Substitutions in a minibinder against a Bacillus Rhs protein

The target is the type IV secretion protein Rhs from Bacillus.

Target sequence: MPDGSVARTGTNYSGKFQGAHDTSKASIQSRISNLESGGVKGTGNIGKGASGANEFDDILIDSYKNLRKNKEISGQAHHLNQDAAFRDYIPRNDGLSVKLEGNIFKDIDSPHYNAHKSLEDFWNIYRKNGDLAGLKPNLTDYNNALRDSLINVGLSEAQVNKAVSEAIKQQINAGLLADDFVPRIPGRINLPKPKP

Starting binder sequence: DEEEANELLEGVHVSDEQAKDAVKILKDFFKKNGLKPPKVDEKYEEDPGVYFTQYVLEAYKNPKAREFIKKLLKALQ

A model of the two together, with the target as the first chain:
Amino acid sequence: MPDGSVARTGTNYSGKFQGAHDTSKASIQSRISNLESGGVKGTGNIGKGASGANEFDDILIDSYKNLRKNKEISGQAHHLNQDAAFRDYIPRNDGLSVKLEGNIFKDIDSPHYNAHKSLEDFWNIYRKNGDLAGLKPNLTDYNNALRDSLINVGLSEAQVNKAVSEAIKQQINAGLLADDFVPRIPGRINLPKPKP
Amino acid sequence: DEEEANELLEGVHVSDEQAKDAVKILKDFFKKNGLKPPKVDEKYEEDPGVYFTQYVLEAYKNPKAREFIKKLLKALQ
């Protein structure tokens, strides 16, 4: 312990990040390969937000373009990397998406509505009247909010893990890393309010 | 179609005054072009931003208004 280099990977933060950057490039490539090896294809309509909806814990993730054209799965295509935040790096049609039930502007309390409401609550922390107004979230913060939004609409832990993993992979492929700021804090979506 | 209007609206944020102005612009477009105005449930009128969103969704059903609505929404994004 007299030399910080003794506990090299866990001793001091400077050594950890220095070596991690160089091996991190190789490690990132290996993690991308691991994420891609799971090329799991959905066998049913699991985007409806039902808790444990399929014992298979499978969920179809596809580009926004393909998913919105897929009429075998009900619901609306919902961007994992929200288009309004990421459009400068990830084109809308390429954004990896899942199907969630409900029209976000008409079907209050539907899974799709609630996913957006959850993300709006996250963004509001950083908007004009939020507790962190004037600050920007990083992508770790966004990814945690994405995870929470999908849990809240009833995806299983396995489905959420897959969706967040694919979202992160797409961020990395677009040149965005965990400690980067989100590209944009999007404007508010004007969601209808619950009726009294 | 409705999904396309939803996509455009997801990126749009407007103040109450911008929402009122945008609705006025759309109403004027329908009037000038002799188009049947969309019907929007008056329950939404208490929130100008929500009313604007619902107005766009109904107006987008008219194919003759779609290109104008796309331009308006892109200007607001």

All structures and effects on binding described here are computed predictions, not measurements.

1. Is the binder candidate with p.Glu10Trp and p.Asp47Gln predicted to bind more strongly or more weakly than the starting design? More weakly. Originally, Glu10 in binder helix 1 rests against target Ile104, and binder loop residue Asp47 grazes target Lys193. The candidate cannot be placed reliably on the target, so its contacts offer no explanation, and neither substitution is kept.

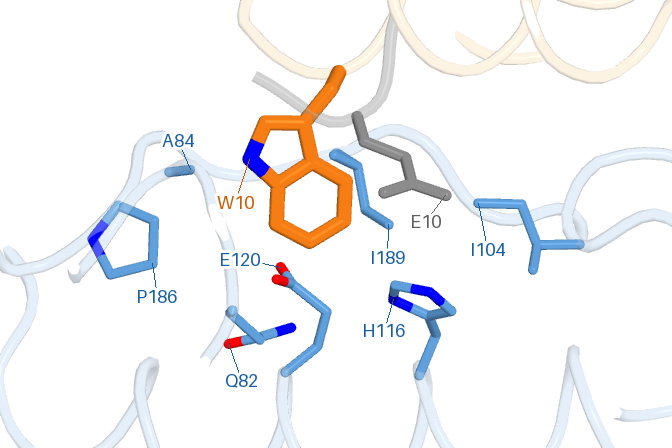
The p.Glu10Trp site, with the old side chain in gray, the new one in orange, and target residues including Ile104 and His116 in blue. In every panel, a dashed line is a polar contact in that particular model; a bond that most other predictions lack is treated as absent in the text.

2. How does p.Gln54Glu change predicted affinity? It probably lowers it. Gln54 in binder helix 4 hydrogen-bonds to the backbone of target Phe105, whereas the glutamate candidate has no dependable binding position. Glutamate lacks glutamine's amide hydrogen-bond donor, which may explain the loss. The starting design stays.

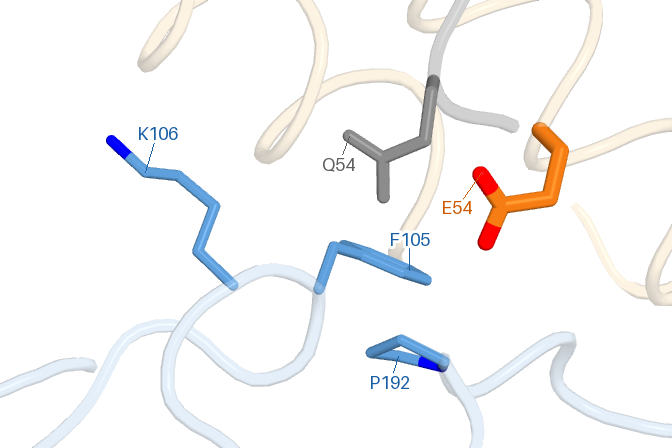
The p.Gln54Glu site with target Phe105, Lys106 and Pro192.

3. In which direction should p.Gly49Tyr with p.Val50Phe shift affinity? Downward, by prediction. In binder helix 4, Gly49 skims target Asn190 and Val50 sits against target Pro192. Two aromatic rings may be too bulky here, though no trustworthy arrangement of the new complex emerges to confirm this. Both are dropped.

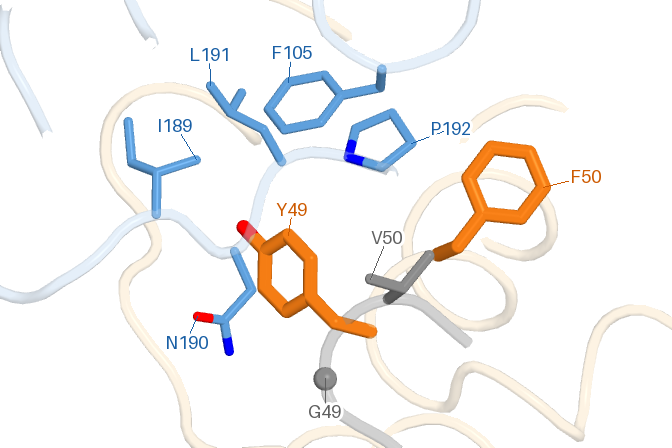
The p.Gly49Tyr and p.Val50Phe sites with target residues including Asn190 and Pro192.

4. Stronger or weaker: which describes predicted binding with p.Val12Thr and p.Thr53Val? Stronger. Binder loop residue Val12 brushes target Arg188, Ile189 and Asn190, while Thr12 makes no lasting contact. In helix 4, binder Val53 lies against target Phe105 as threonine did, and its nonpolar surface plausibly suits the ring better. Binder Gly11 gains a backbone hydrogen bond to target Arg87, and binder His13 settles against target Ala84 and Pro186, although some helix 1 contacts disappear. Neither substitution can be credited alone, and both enter the best design so far.

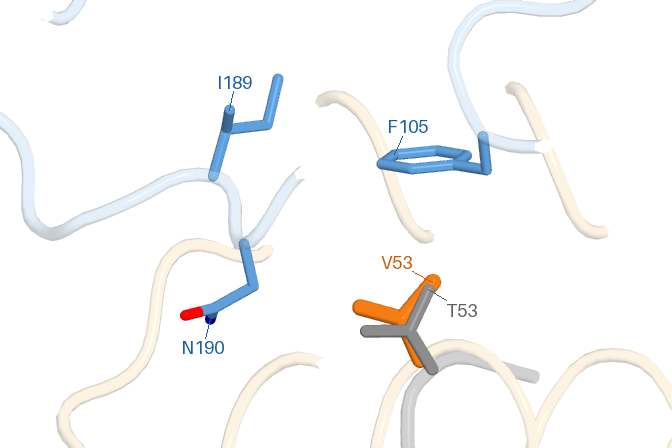
The p.Thr53Val site with target Phe105, Ile189 and Asn190.

5. What does p.Asp21Glu do to computed affinity, relative to the best design so far? It probably leaves it unchanged. Neither acidic side chain at this helix 2 position steadily engages the target. Binder Asn6 loses its hydrogen bond to target Asn103 without evident cost, and Asp21 stays.

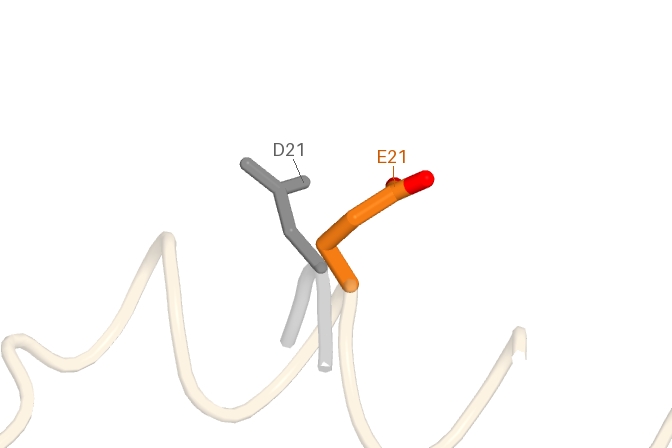
The p.Asp21Glu site, with no target residue close enough to draw.

6. Which way do p.Leu57Phe and p.Glu58Ile move affinity? Downward; modelled affinity drops. In binder helix 4, Leu57 lightly touches target Phe105, whereas Phe57 leans on target Lys106. Neither Glu58 nor Ile58 of the binder holds a steady contact. Binder Lys43 also comes near target Lys195, so repulsion may contribute, as may the removal of an acid from this helix. The pair is discarded.

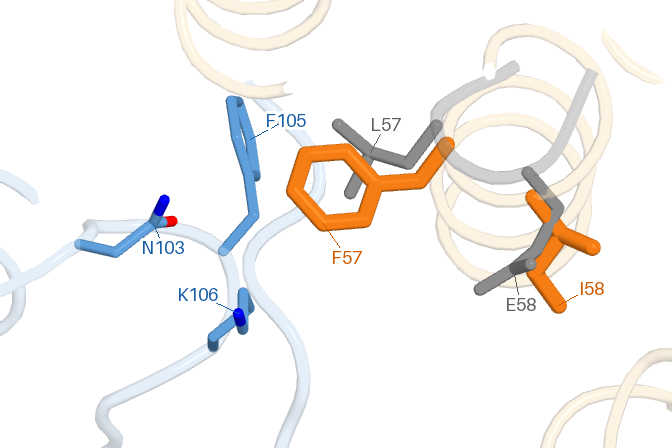
The p.Leu57Phe and p.Glu58Ile sites with target Asn103, Phe105 and Lys106.

7. Is binding expected to be stronger or weaker with p.Gln18Trp? Much weaker, in the prediction. Neither side chain at this helix 2 position has a stable target partner, so local contacts do not explain it. The binder shifts on the target, gaining contacts through its Glu2 and Glu3 but losing those from its Gly11 to target Arg87 and its His13 to target Ala84. Gln18 is retained.

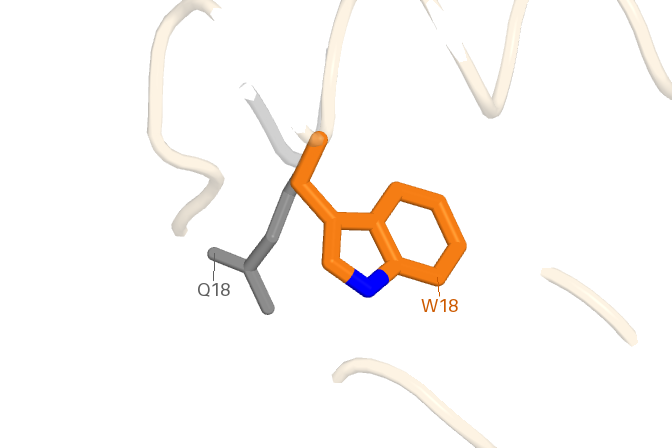
The p.Gln18Trp site, with the old binder overlaid on the new pose and no target residue near enough to draw.

8. How do p.Glu7Asp and p.Leu57Tyr affect predicted affinity? They probably leave it about the same. In helix 1, binder Asp7 preserves glutamate's packing against target Tyr64 and Arg68 and its salt bridge to Arg68, adding bonds to target Tyr64 and Arg92. Binder Tyr57 goes beyond leucine's light touch, lying against target Phe105 and Lys106 and hydrogen-bonding to Asn103. However, binder Glu10 leaves target His116 for Arg92 and nears the like-charged Asp83, possibly offsetting those gains. Neither substitution is adopted.

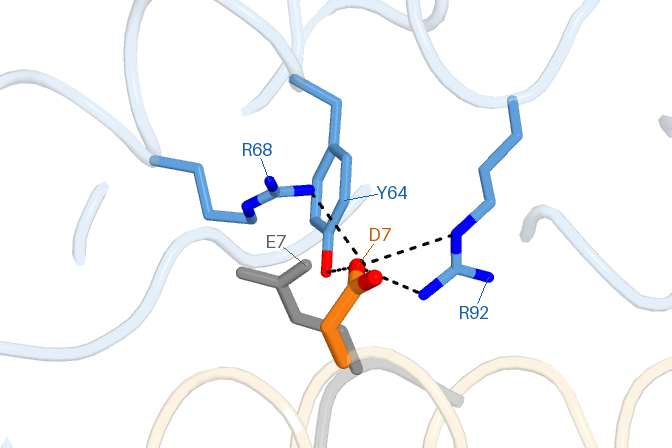
The p.Glu7Asp site with target Tyr64, Arg68 and Arg92.

9. In which direction do p.Glu7Leu and p.Glu10Gln shift affinity? Downward; computed affinity falls. Binder Leu7 rests against target Tyr64, His79 and Arg92 but cannot form glutamate's salt bridge with target Arg68. Binder Gln10 touches target Ile104 and His116 but loses the hydrogen bond to His116. Removing two acids beside an arginine-rich surface is a plausible cause, though their effects cannot be separated. Both glutamates stay.

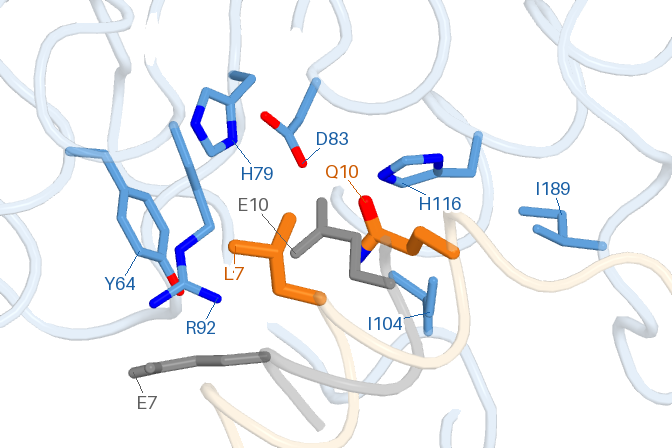
The p.Glu7Leu and p.Glu10Gln sites with target residues including Tyr64, Arg92 and His116.

10. Stronger or weaker: which fits predicted binding with p.Asp1Asn? Stronger. The substitution removes a negative charge at the binder's amino terminus. Neither residue keeps a steady hold on the target, so the contacts leave the gain unexplained. This candidate becomes the best design so far.

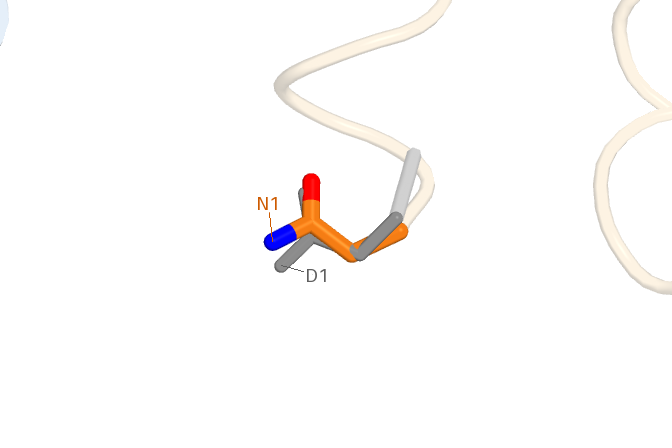
The p.Asp1Asn site, with no target residue within drawing distance.

11. How do p.His13Met and p.Gln18Asp change modelled affinity? They probably lower it sharply. Binder loop residue His13 nestles among target Ala84 and Pro186 through Ile189, hydrogen-bonding to the Gly187 backbone. Methionine retains only packing against Gly187, and the backbone bond between binder Val14 and target Arg188 disappears. Losing histidine's polar ring is a likely cause, but binder position 18, still without steady contact, has already proved sensitive alone. Neither substitution is kept.

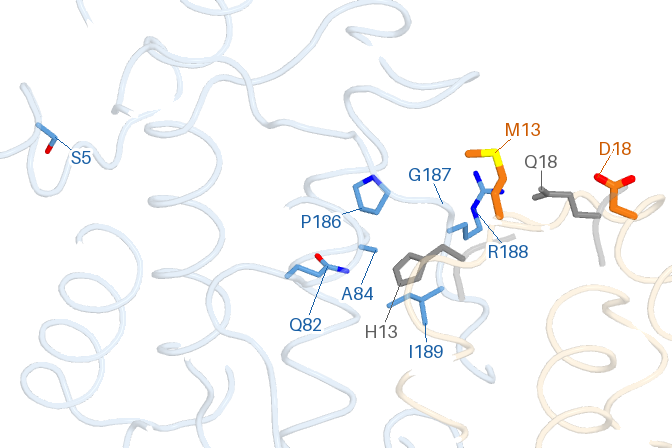
The p.His13Met and p.Gln18Asp sites with target residues including Ala84, Gly187 and Arg188.

12. Does p.Val14Tyr make predicted binding stronger or weaker? Far weaker. Binder loop residue Val14 uses its backbone to hydrogen-bond with target Asn190 and the backbone of target Arg188. Tyrosine bonds to Asn190 but loses the pairing with Arg188, suggesting that its bulk disturbs the loop's fit. Binder Glu10 also parts from target Hisl16's side, and Val14 stays.

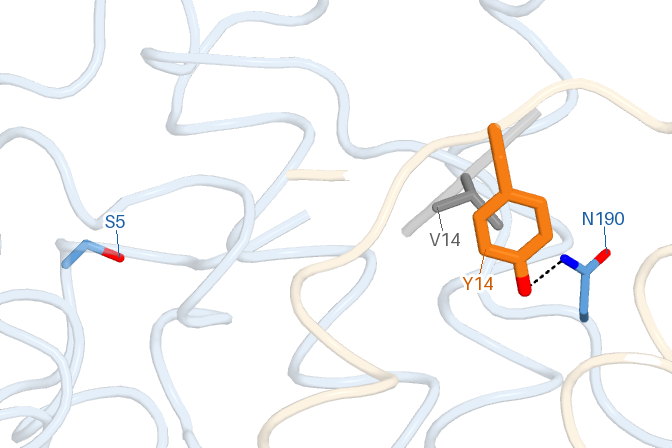
The p.Val14Tyr site with target Ser5 and Asn190.

13. Which way should p.Leu8Asn move affinity? Steeply downward, by prediction. Both residues at this helix 1 position only graze target Arg92, yet the binder shifts, and its Glu7 loses packing against target Arg68 and a backbone bond to Arg92, despite new side-chain contacts there. Leucine may support the binder's own fold in a way that polar asparagine, a poorer helix former, cannot. Leu8 is retained.

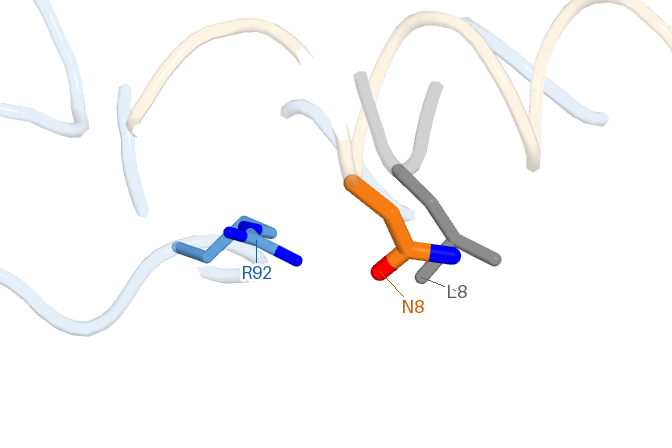
The p.Leu8Asn site with target Arg92.

14. What do p.Leu8Asp and p.Val53Ile do to computed affinity? They probably lower it greatly. Beforehand, binder Leu8 brushes target Arg92 and binder Val53 meets target Phe105; afterward, no reliable placement emerges. A second polar replacement for Leu8 fits the proposed structural role, although the larger isoleucine could also contribute. Both are discarded.

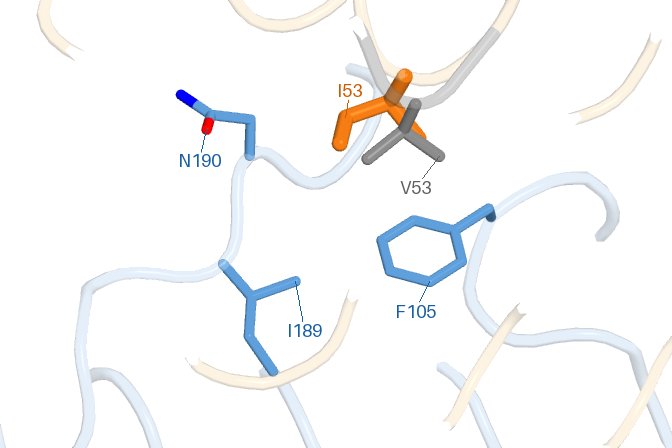
The p.Val53Ile site with target Phe105, Ile189 and Asn190.

15. Is predicted binding stronger or weaker with p.Asn6Ser? Stronger. In the best design so far, Asn6 of helix 1 only skims target Gln76 and Asn103 through Phe105. Serine hydrogen-bonds to Gln76 and Asn103 and fits against Phe105, suggesting that a shorter polar side chain suits this space. Binder Glu10 trades its hydrogen bond to target His116 for a salt bridge with target Arg92. Ser6 is carried forward.

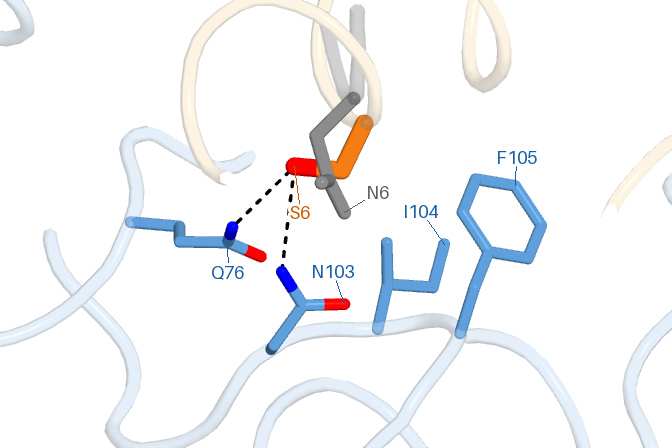
The p.Asn6Ser site with target Gln76, Asn103, Ile104 and Phe105.

16. How does p.Asp21Glu change predicted affinity in this updated design? It probably leaves it unchanged. Both acids again lack a steady target contact from helix 2. A new backbone hydrogen bond from binder Gln77 to target Arg87 brings no clear benefit, and Asp21 stays.

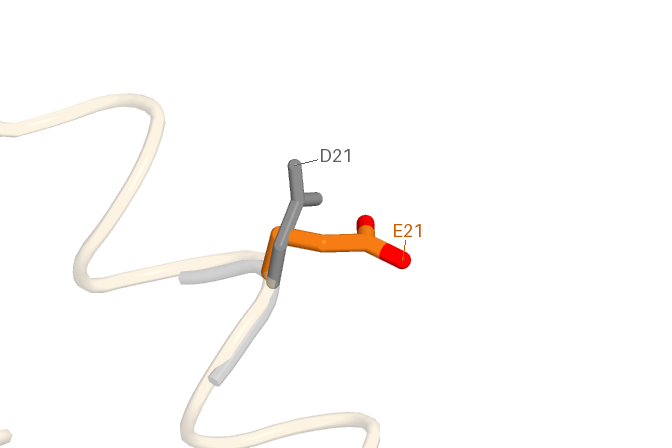
The p.Asp21Glu site, with no target residue near enough to show.

The best design overall is candidate 15, which carries p.Asp1Asn, p.Asn6Ser, p.Val12Thr and p.Thr53Val. It is predicted to bind far better than the starting design, with a confidently modelled interface.

Final binder sequence: NEEEASELLEGTHVSDEQAKDAVKILKDFFKKNGLKPPKVDEKYEEDPGVYFVQYVLEAYKNPKAREFIKKLLKALQ

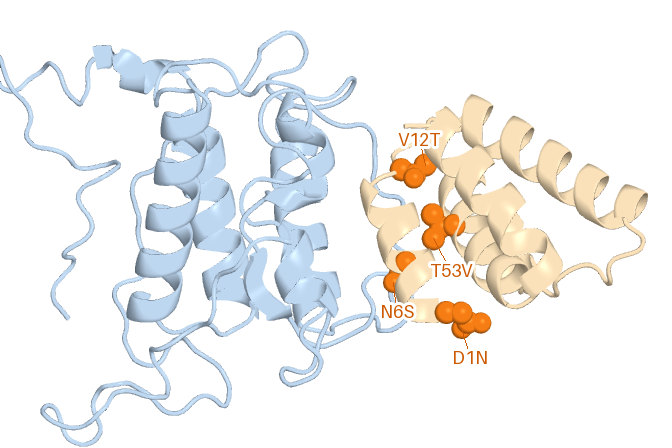
The whole final complex, with the target in pale blue, the binder in pale orange and side chains that differ from the start as orange spheres.

The predictions favor a binder that surrounds target Phe105 with nonpolar side chains at positions 9 and 53, a small hydrogen-bonding serine at 6, and glutamine at 54 to reach the target backbone. They also favor acids at binder positions 7 and 10, facing target Arg68 and Arg92, and at 58, facing target Lys106. Along target Gly187 to Pro192, they favor the binder's His13 ring and compact valines at 14 and 50. The evidence for positions 7, 10, 13, 50, 53 and 58 comes from paired substitutions and is less certain, as is that for Thr12. Binder Asn1 is favored without any contact to explain it.

The changes to avoid in the binder are a negative charge at 54, a polar replacement for Leu8, tyrosine at 14, tryptophan at 18, and aromatic rings at 49 and 50 together. A position with little target contact is not necessarily free to vary.